Antibody replacements against a DUF1508 domain-containing protein

The target was a DUF1508 domain-containing protein from Hyphomicrobiales: MVSMIVFKPNPHALRVTPSAKEPGRFDWSIARDGVVVRQSVRSFGSEGASEADGDVAFREITARWQSAR

The starting antibody Fv, numbered sequentially along each chain, was: VH: EVQLVQSGAEVKKPGSSVKVSCKASGYTSSSVRISWVRQAPGQGLEWMGVIIPSSGSTNYAQKFQGRVTITADESTSTAYMELSSLRSEDTAVYYCARREGIESQALAYWGQGTLVTVSS VL: NFMLTQPHSVSESPGKTVTISCTRSSGSITIYYVQWYQQRPGSAPTTVIYEYDKRASGVPDRFSGSIDSSSNSASLTISGLKTEDEADYYCQSLESFFGPIVFGGGTKLTVL

Predicted starting complex, target first:
């Protein structure tokens, strides 16, 4: 196979979605190259609270991934 | 195509408040974020805060905490920014800008700007 | 709590190439994307580059973006300069997804 490989400095993406188990609350997940590699263990009362918690995990998993390369 | 149309220019006295509106057209989702960004004459861009219209969640820059209130009316696709206790240094063009969701980190669409002049 | 530092101004002749730098003062530039906005006098900013190196719709391919993790910086490069490229250019990144959006101080590009 001959193709251009474009390196992403950070392949992770944070997503916040309504919680299926707890209506009115929000979960987060982190994907690496489109595959979920981490999820919240609790739900949150607002999108902002969920994003804040997920953002901490996002920075942490990204830093570890960059160190292991 | 998304367009953001803001309310017209305002002249205000020190100590008063201003409320600027930003009406969006086009697709709206739960992930959309509206930020407010200002620019004093001859100066750079300064972020003031953000709202997620679908939930009303907000976050404000520390500099404006206590003076800024950002709200949204999803039924009219309109966001509002109110700045209180105005001073002359609040004279600026105020922009609303739209971010498409958490995965998009760019302010993809900008309103035309609203000049607010604070003078005695 | 970081700054994005840009040169105050840059200038170059038509047809030449200019590069505008954007240096992040703390935290790695590789964690959150860098965007670039163009602002002409009297107009709102418009996106020219997003996600480090992707051109916004309608932006000519002579505009390009890059990052350099060793200097913790991003760059906007404009080749084949035209007089219509005269504008202020701002880089932007995030402190957090729902937190502050941070802009560079802006660079005035003059095409002489």
């Amino acid at each position: 196979m001959v193709s251009m490989i474009v390196f992403k400095p950070n392949p992770h993406a944070l997503r916040v979605t309504p919680s299926a188990k707890e209506p009115g609350r929000f979960d987060w997940s982190i994907a690496r190259d489109g595959v979920v590699v981490r999820q919240s263990v609790r739900s949150f009362g607002s999108e902002g609270a969920s994003e804040a918690d997920g953002d901490v995990a996002f920075r942490e998993i990204t830093a570890r991934w960059q160190s292991a390369r | 195509e998304v367009q953001l149309v803001q309310s017209g220019a305002e002249v205000k006295k020190p100590g008063s408040s201003v409320k600027v509106s930003c009406k969006a057209s086009g697709y709206t989702s739960s992930s959309v974020r509206i930020s407010w960004v200002r620019q004093a004459p001859g100066q750079g861009l300064e972020w003031m805060g953000v709202i997620i219209p679908s939930s009303g969640s907000t976050n404000y820059a520390q500099k404006f905490q206590g003076r800024v209130t950002i709200t949204a009316d999803e039924s009219t696709s309109t966001a509002y920014m109110e700045l209180s206790s105005l001073r002359s240094e609040d004279t600026a063009v105020y922009y609303c800008a739209r971010r498409e969701g958490i995965e998009s980190q760019a302010l993809a669409y900008w309103g035309q700007g609203t000049l607010v002049t604070v003078s005695s | 709590n970081f700054m994005l530092t840009q040169p105050h101004s840059v200038s170059e002749s038509p047809g030449k190439t200019v590069t505008i730098s954007c240096t992040r003062s703390s935290g790695s530039i590789t964690i959150y994307y860098v965007q670039w906005y163009q602002q002409r006098p009297g107009s709102a900013p418009t996106t020219v580059i997003y996600e480090y190196d992707k051109r916004a719709s309608g932006v000519p391919d002579r505009f390009s973006g890059s990052i350099d993790s060793s200097s913790n910086s991003a760059s906007l490069t404009i080749s084949g300069l035209k007089t219509e490229d005269e504008a202020d250019y701002y880089c932007q990144s995030l402190e957090s997804f729902f937190g502050p959006i941070v802009f560079g101080g802006g660079t005035k590009l003059t095409v002489l």

All structures and effects described here came from computation, not from experiment.

The first mutant changed E to Q at heavy position 103 and S to K at light position 96. The glutamate had only grazed target L14 and R15, and the serine target D55 and R59. The pair likely favored complex formation by a wide margin, and this mutant became the incumbent, the design to build on. Heavy Q103 now rested against target A13, and heavy I102 reached V16, although light K96 sat near the like charge of target R59. Shedding negative charge may have suited a site bearing several acids.

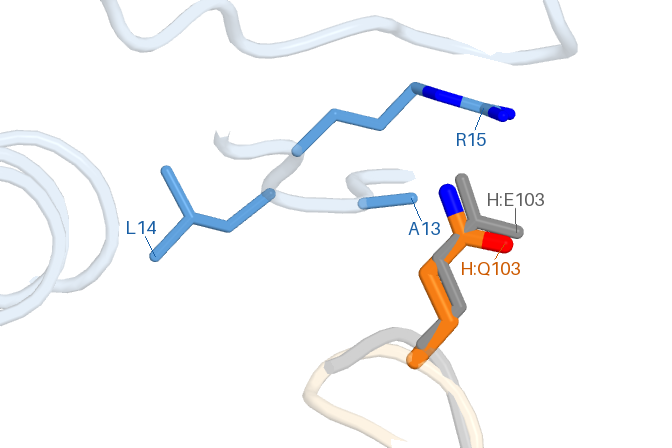
E to Q at heavy 103 beside target A13, L14 and R15, with the old side chain gray, the new orange and the target blue. Each close-up shows one of several predicted models, with close polar atoms joined by dashes; the text counts only contacts that most of the models share.

Next came I to L at heavy position 52 and Y to R at light position 52. The isoleucine had brushed target E51, while the tyrosine had no consistent contact. The predicted change in binding was a large decrease. The complex could not be modelled confidently, so no contacts explained the loss.

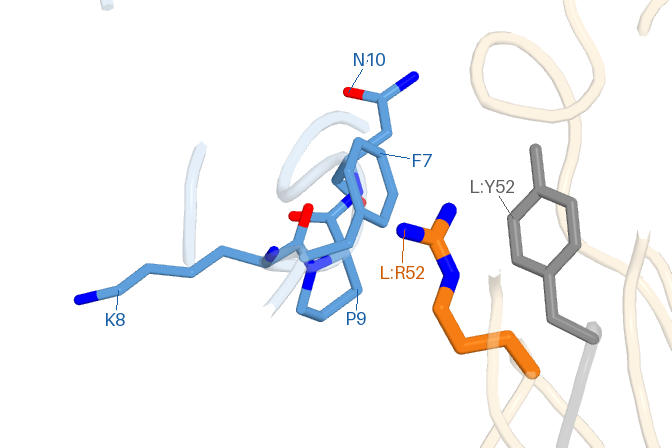
Y to R at light 52, near target P9 and N10.

The third mutant changed K back to S at light position 96 and F to W at light position 97. The lysine had neighbored target R59, and the phenylalanine had nestled among L14, E51, D55 and F58. Owing to these replacements, the modelled complex weakened greatly. No reliable arrangement emerged; perhaps tryptophan was too bulky for that space.

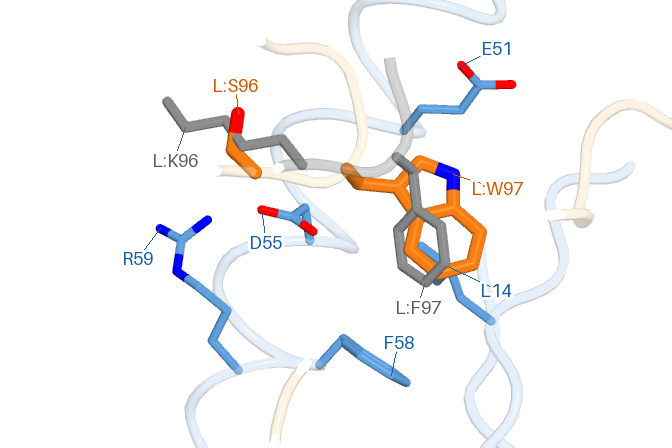
F to W at light 97 and K to S at light 96, with target L14, D55, F58 and R59.

In the first light loop, I became L at position 31 and Y became R at position 33. The isoleucine had touched target F58 and T62 and bonded through its backbone to N10, which the tyrosine skimmed. The predicted consequence was much weaker binding. Leucine kept those contacts and added target R59, and arginine bonded to the N10 backbone. Heavy Q103 lost target A13, but the contacts offered no clear explanation.

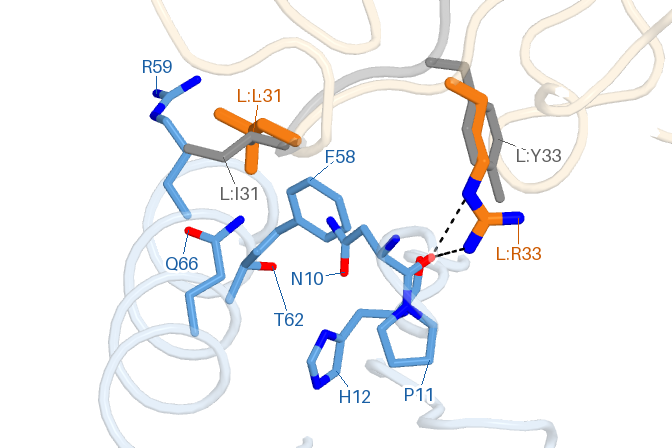
I to L at light 31 and Y to R at light 33, with target N10, F58, R59 and T62.

The fifth mutant changed R to Y at heavy position 33 and I to H at heavy position 102. The arginine had formed a salt bridge with target E51, and the isoleucine had lain against L14, V16 and E51. Together they likely disfavored complex formation, and heavily. There was no trustworthy structure, but losing a charge pair and a hydrophobic contact together was a plausible cause.

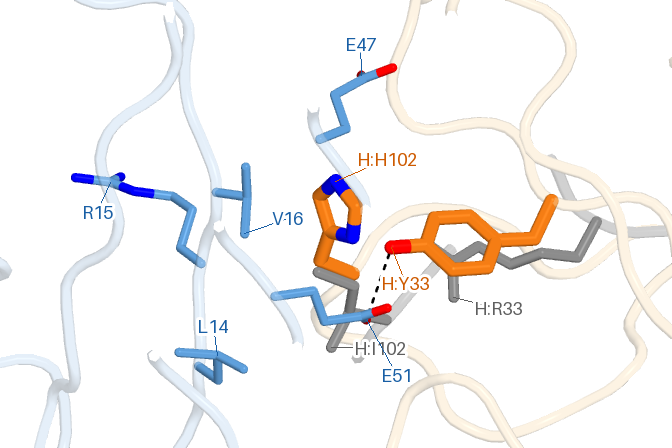
R to Y at heavy 33 and I to H at heavy 102, with target L14, V16 and E51.

Then came Q to L at heavy position 105 and L to V at light position 94, where neither original residue had held a steady target contact. Computed binding showed a large decrease. The new residues made no steady contact either, and heavy S30 even gained a hydrogen bond to target E47. The cost may have been indirect, through loop shape.

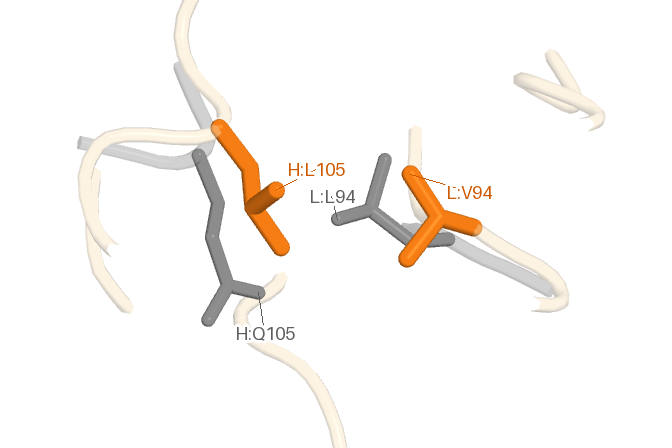
Q to L at heavy 105 and L to V at light 94, with no target residue close enough to draw.

The seventh mutant carried one replacement, I to L at heavy position 102, the residue lying against target L14, V16 and E51. Owing to this alone, the predicted complex weakened sharply. Leucine retained only V16. Since the two side chains are alike in size and greasiness, the fit apparently depended on where the chain branched.

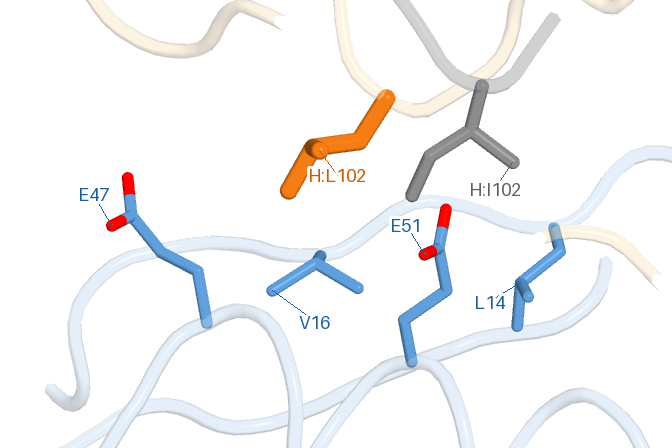
I to L at heavy 102, with target L14, V16, E47 and E51.

The eighth changed R to I at heavy position 33, the salt-bridge partner of target E51, and Y to F at light position 52, which had no regular partner. The expected consequence was greatly weakened binding. The antibody could not be placed with confidence. Losing the salt bridge was the natural suspect, though the light replacement could have contributed.

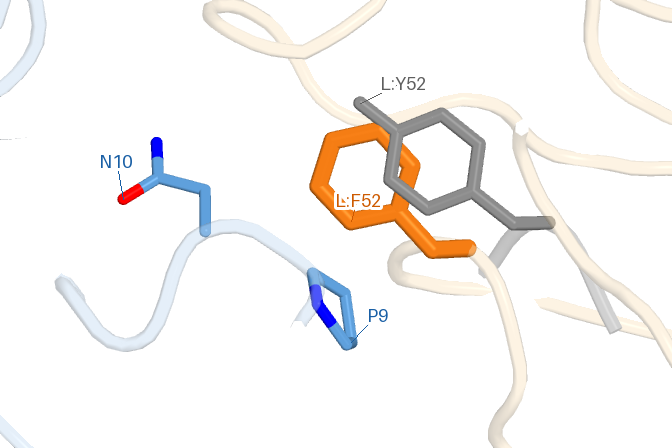
Y to F at light 52, beside target P9 and N10.

Two heavy serines followed, S to E at position 57 and S to N at position 104. Neither had engaged the target steadily. The pair likely favored complex formation, and both were carried into the new incumbent. Heavy E57 hydrogen-bonded to target S46 and the backbone of G48, while heavy N104 found no partner. A carboxylate often suits the exposed backbone amides at the start of a helix, which may have helped here, but it was not tested alone.

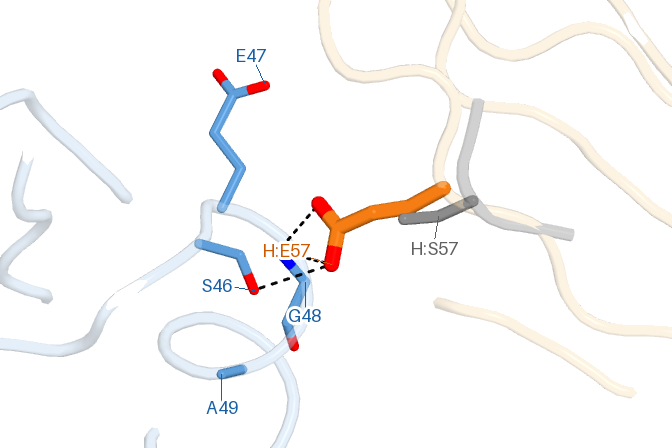
S to E at heavy 57, with target S46, E47, G48 and A49.

The tenth mutant changed V to I at heavy position 32 and K to G at light position 96. The valine had lacked a lasting contact, and the lysine had sat near target R59. The predicted change in binding was a decrease. Isoleucine gained no contact, and glycine scarcely reached target D55. Any relief of charge repulsion may have been outweighed by a floppier loop.

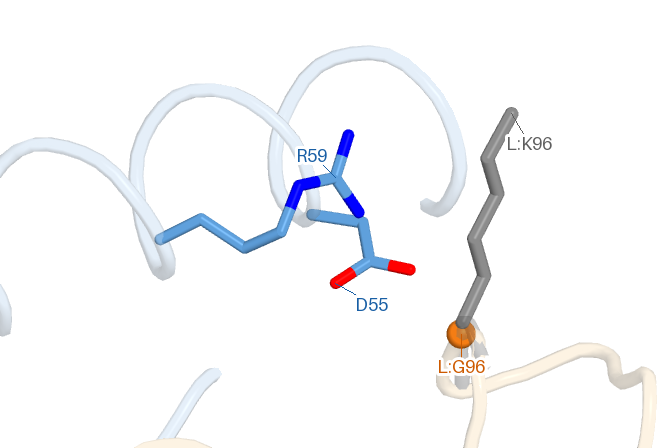
K to G at light 96, near target D55 and R59.

Next were Y to F at light position 33, then without a steady contact, and F to D at light position 97, amid target L14, E51, D55 and F58. With these replacements, the computed complex became far weaker. No dependable structure was obtained. Aspartate would have removed the ring and put negative charge beside two target acids, probably a poor exchange.

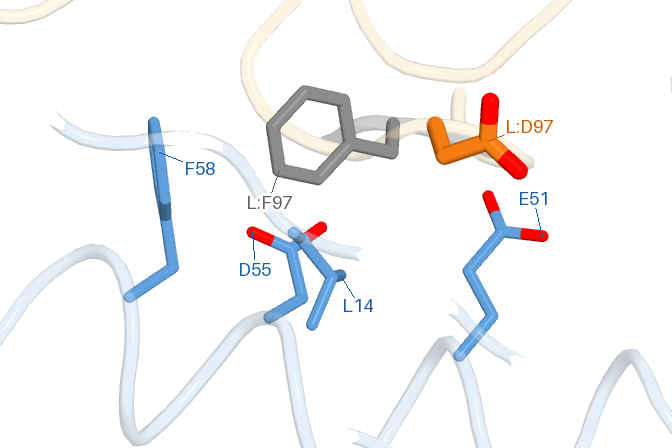
F to D at light 97, overlaid on the incumbent's pose, with target L14, E51, D55 and F58.

The twelfth mutant changed T to H at light position 30 and F to R at light position 97. The threonine had hydrogen-bonded to target Q66, and the phenylalanine had occupied the patch just described. The predicted consequence was a steep loss of binding. Histidine lay against Q66, and arginine kept the ring's neighbors while adding a salt bridge to target D55, but light I31 lost target F58. A charge pair perhaps could not substitute for aromatic packing.

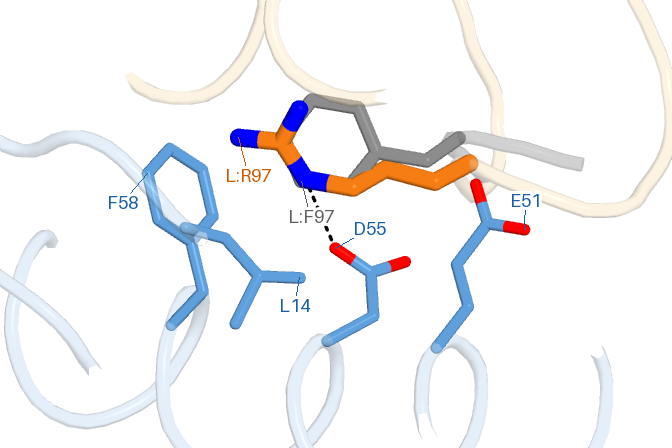
F to R at light 97, with target L14, E51, D55 and F58.

Then Q became L at heavy position 103 and K became S at light position 96. The glutamine had touched target A13 and bonded to the L14 backbone, with the lysine near R59. This combination likely disfavored complex formation strongly. Leucine contacted target A13 and R15, and serine just brushed D55 and R59. The missing hydrogen bond to the target strand may have mattered more than the added packing.

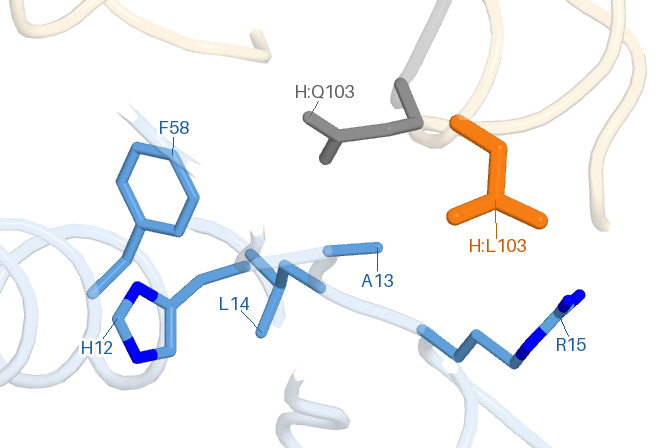
Q to L at heavy 103, with target A13, L14 and R15.

The fourteenth mutant changed T to L at light position 30 and Y to L at light position 32. The threonine had bonded to target Q66; the tyrosine had bonded to D55 and R59 while leaning on F58 and R59. Predicted binding fell a long way. Light L30 made a backbone bond to target N10, and light L32 kept only F58. Leucine side chains cannot hydrogen-bond, which plausibly accounted for the loss.

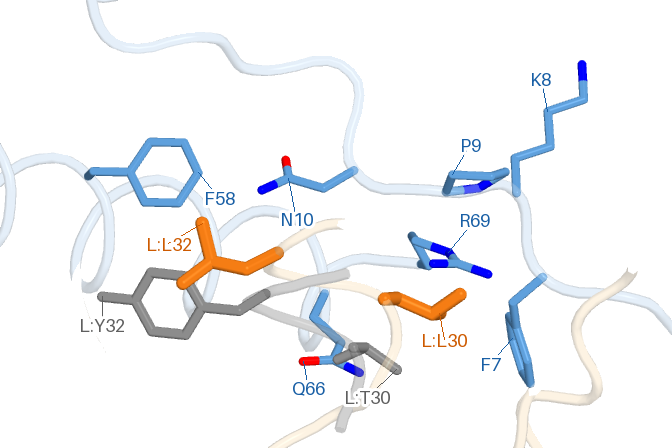
T to L at light 30 and Y to L at light 32, with target N10, F58 and Q66.

Next was I to R at heavy position 52, where isoleucine had only skimmed target E47 and E51. Owing to this replacement, the modelled complex strengthened, and the mutant became the incumbent. Arginine joined heavy R33 in salt-bridging target E51, and heavy I102 gained target R15. Charge complementarity apparently outweighed the hydrogen bonds lost by heavy S54 and E57.

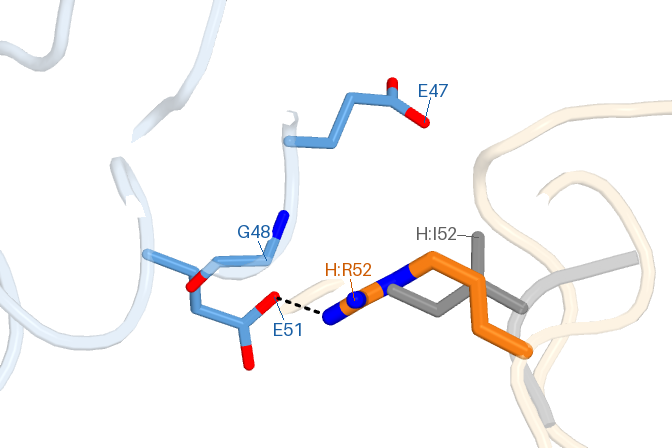
I to R at heavy 52, with target E47, G48 and E51.

The sixteenth mutant changed R to N at heavy position 33 and I to T at light position 31. The arginine had paired with target E51, and the isoleucine had touched F58 and bonded to N10. The computed consequence was severely weakened binding. Asparagine held no steady contact, threonine kept only the backbone bond to N10, and heavy I102 lost target L14, R15 and E51. Heavy R52 seemingly could not compensate for so much.

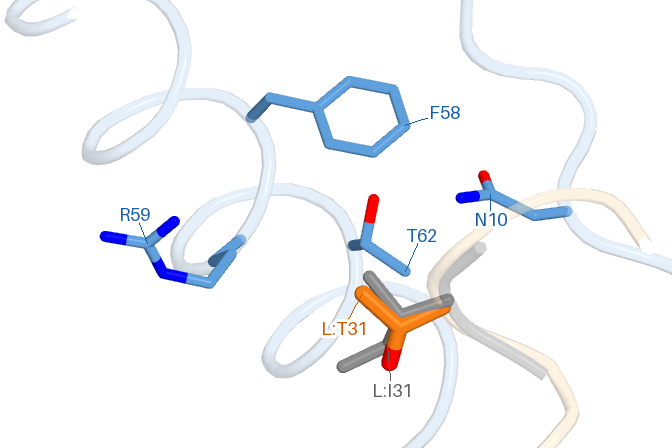
I to T at light 31, with target N10, F58, R59 and T62.

The seventeenth changed S to A at light position 28 and T to I at light position 30. The serine had grazed target Q66, and the threonine had bonded to it and touched P9. These replacements likely left complex formation about the same, and the incumbent stayed. Alanine still grazed Q66, while isoleucine rested against P9 and Q66, suggesting that packing could stand in for that hydrogen bond.

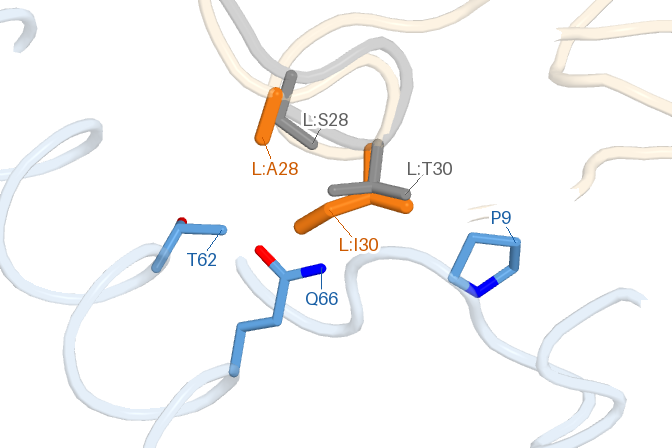
S to A at light 28 and T to I at light 30, with target P9, T62 and Q66.

The best design, predicted to bind far better than the start, carried heavy R52, E57, Q103 and N104 and light K96: VH: EVQLVQSGAEVKKPGSSVKVSCKASGYTSSSVRISWVRQAPGQGLEWMGVIRPSSGETNYAQKFQGRVTITADESTSTAYMELSSLRSEDTAVYYCARREGIQNQALAYWGQGTLVTVSS VL: NFMLTQPHSVSESPGKTVTISCTRSSGSITIYYVQWYQQRPGSAPTTVIYEYDKRASGVPDRFSGSIDSSSNSASLTISGLKTEDEADYYCQSLEKFFGPIVFGGGTKLTVL

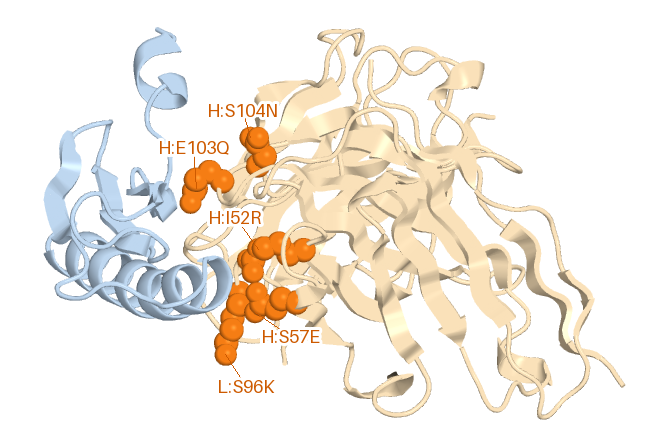
The final complex, with the target pale blue, the binder pale orange and side chains differing from the start as orange spheres.

So what did this target want? The predictions favored positive charge around target E51, supplied by arginines at heavy 33 and 52. Along the target strand from A13 to V16, they favored the particular shape of isoleucine at heavy 102 and, less certainly, a neutral hydrogen-bonding glutamine at heavy 103. Against the target helix around D55, F58 and R59, the preferred designs kept hydrophobic light I31 and aromatic light Y32 and F97. They also kept light K96 despite its positive neighbor, though it was never changed alone, while light 30 accepted threonine or isoleucine.

The predictions argued against leucine at heavy 102 and, from paired replacements, against removing heavy R33 or making light 97 larger or charged. They also warned against assuming that a conservative replacement, or one without target contacts, would be harmless.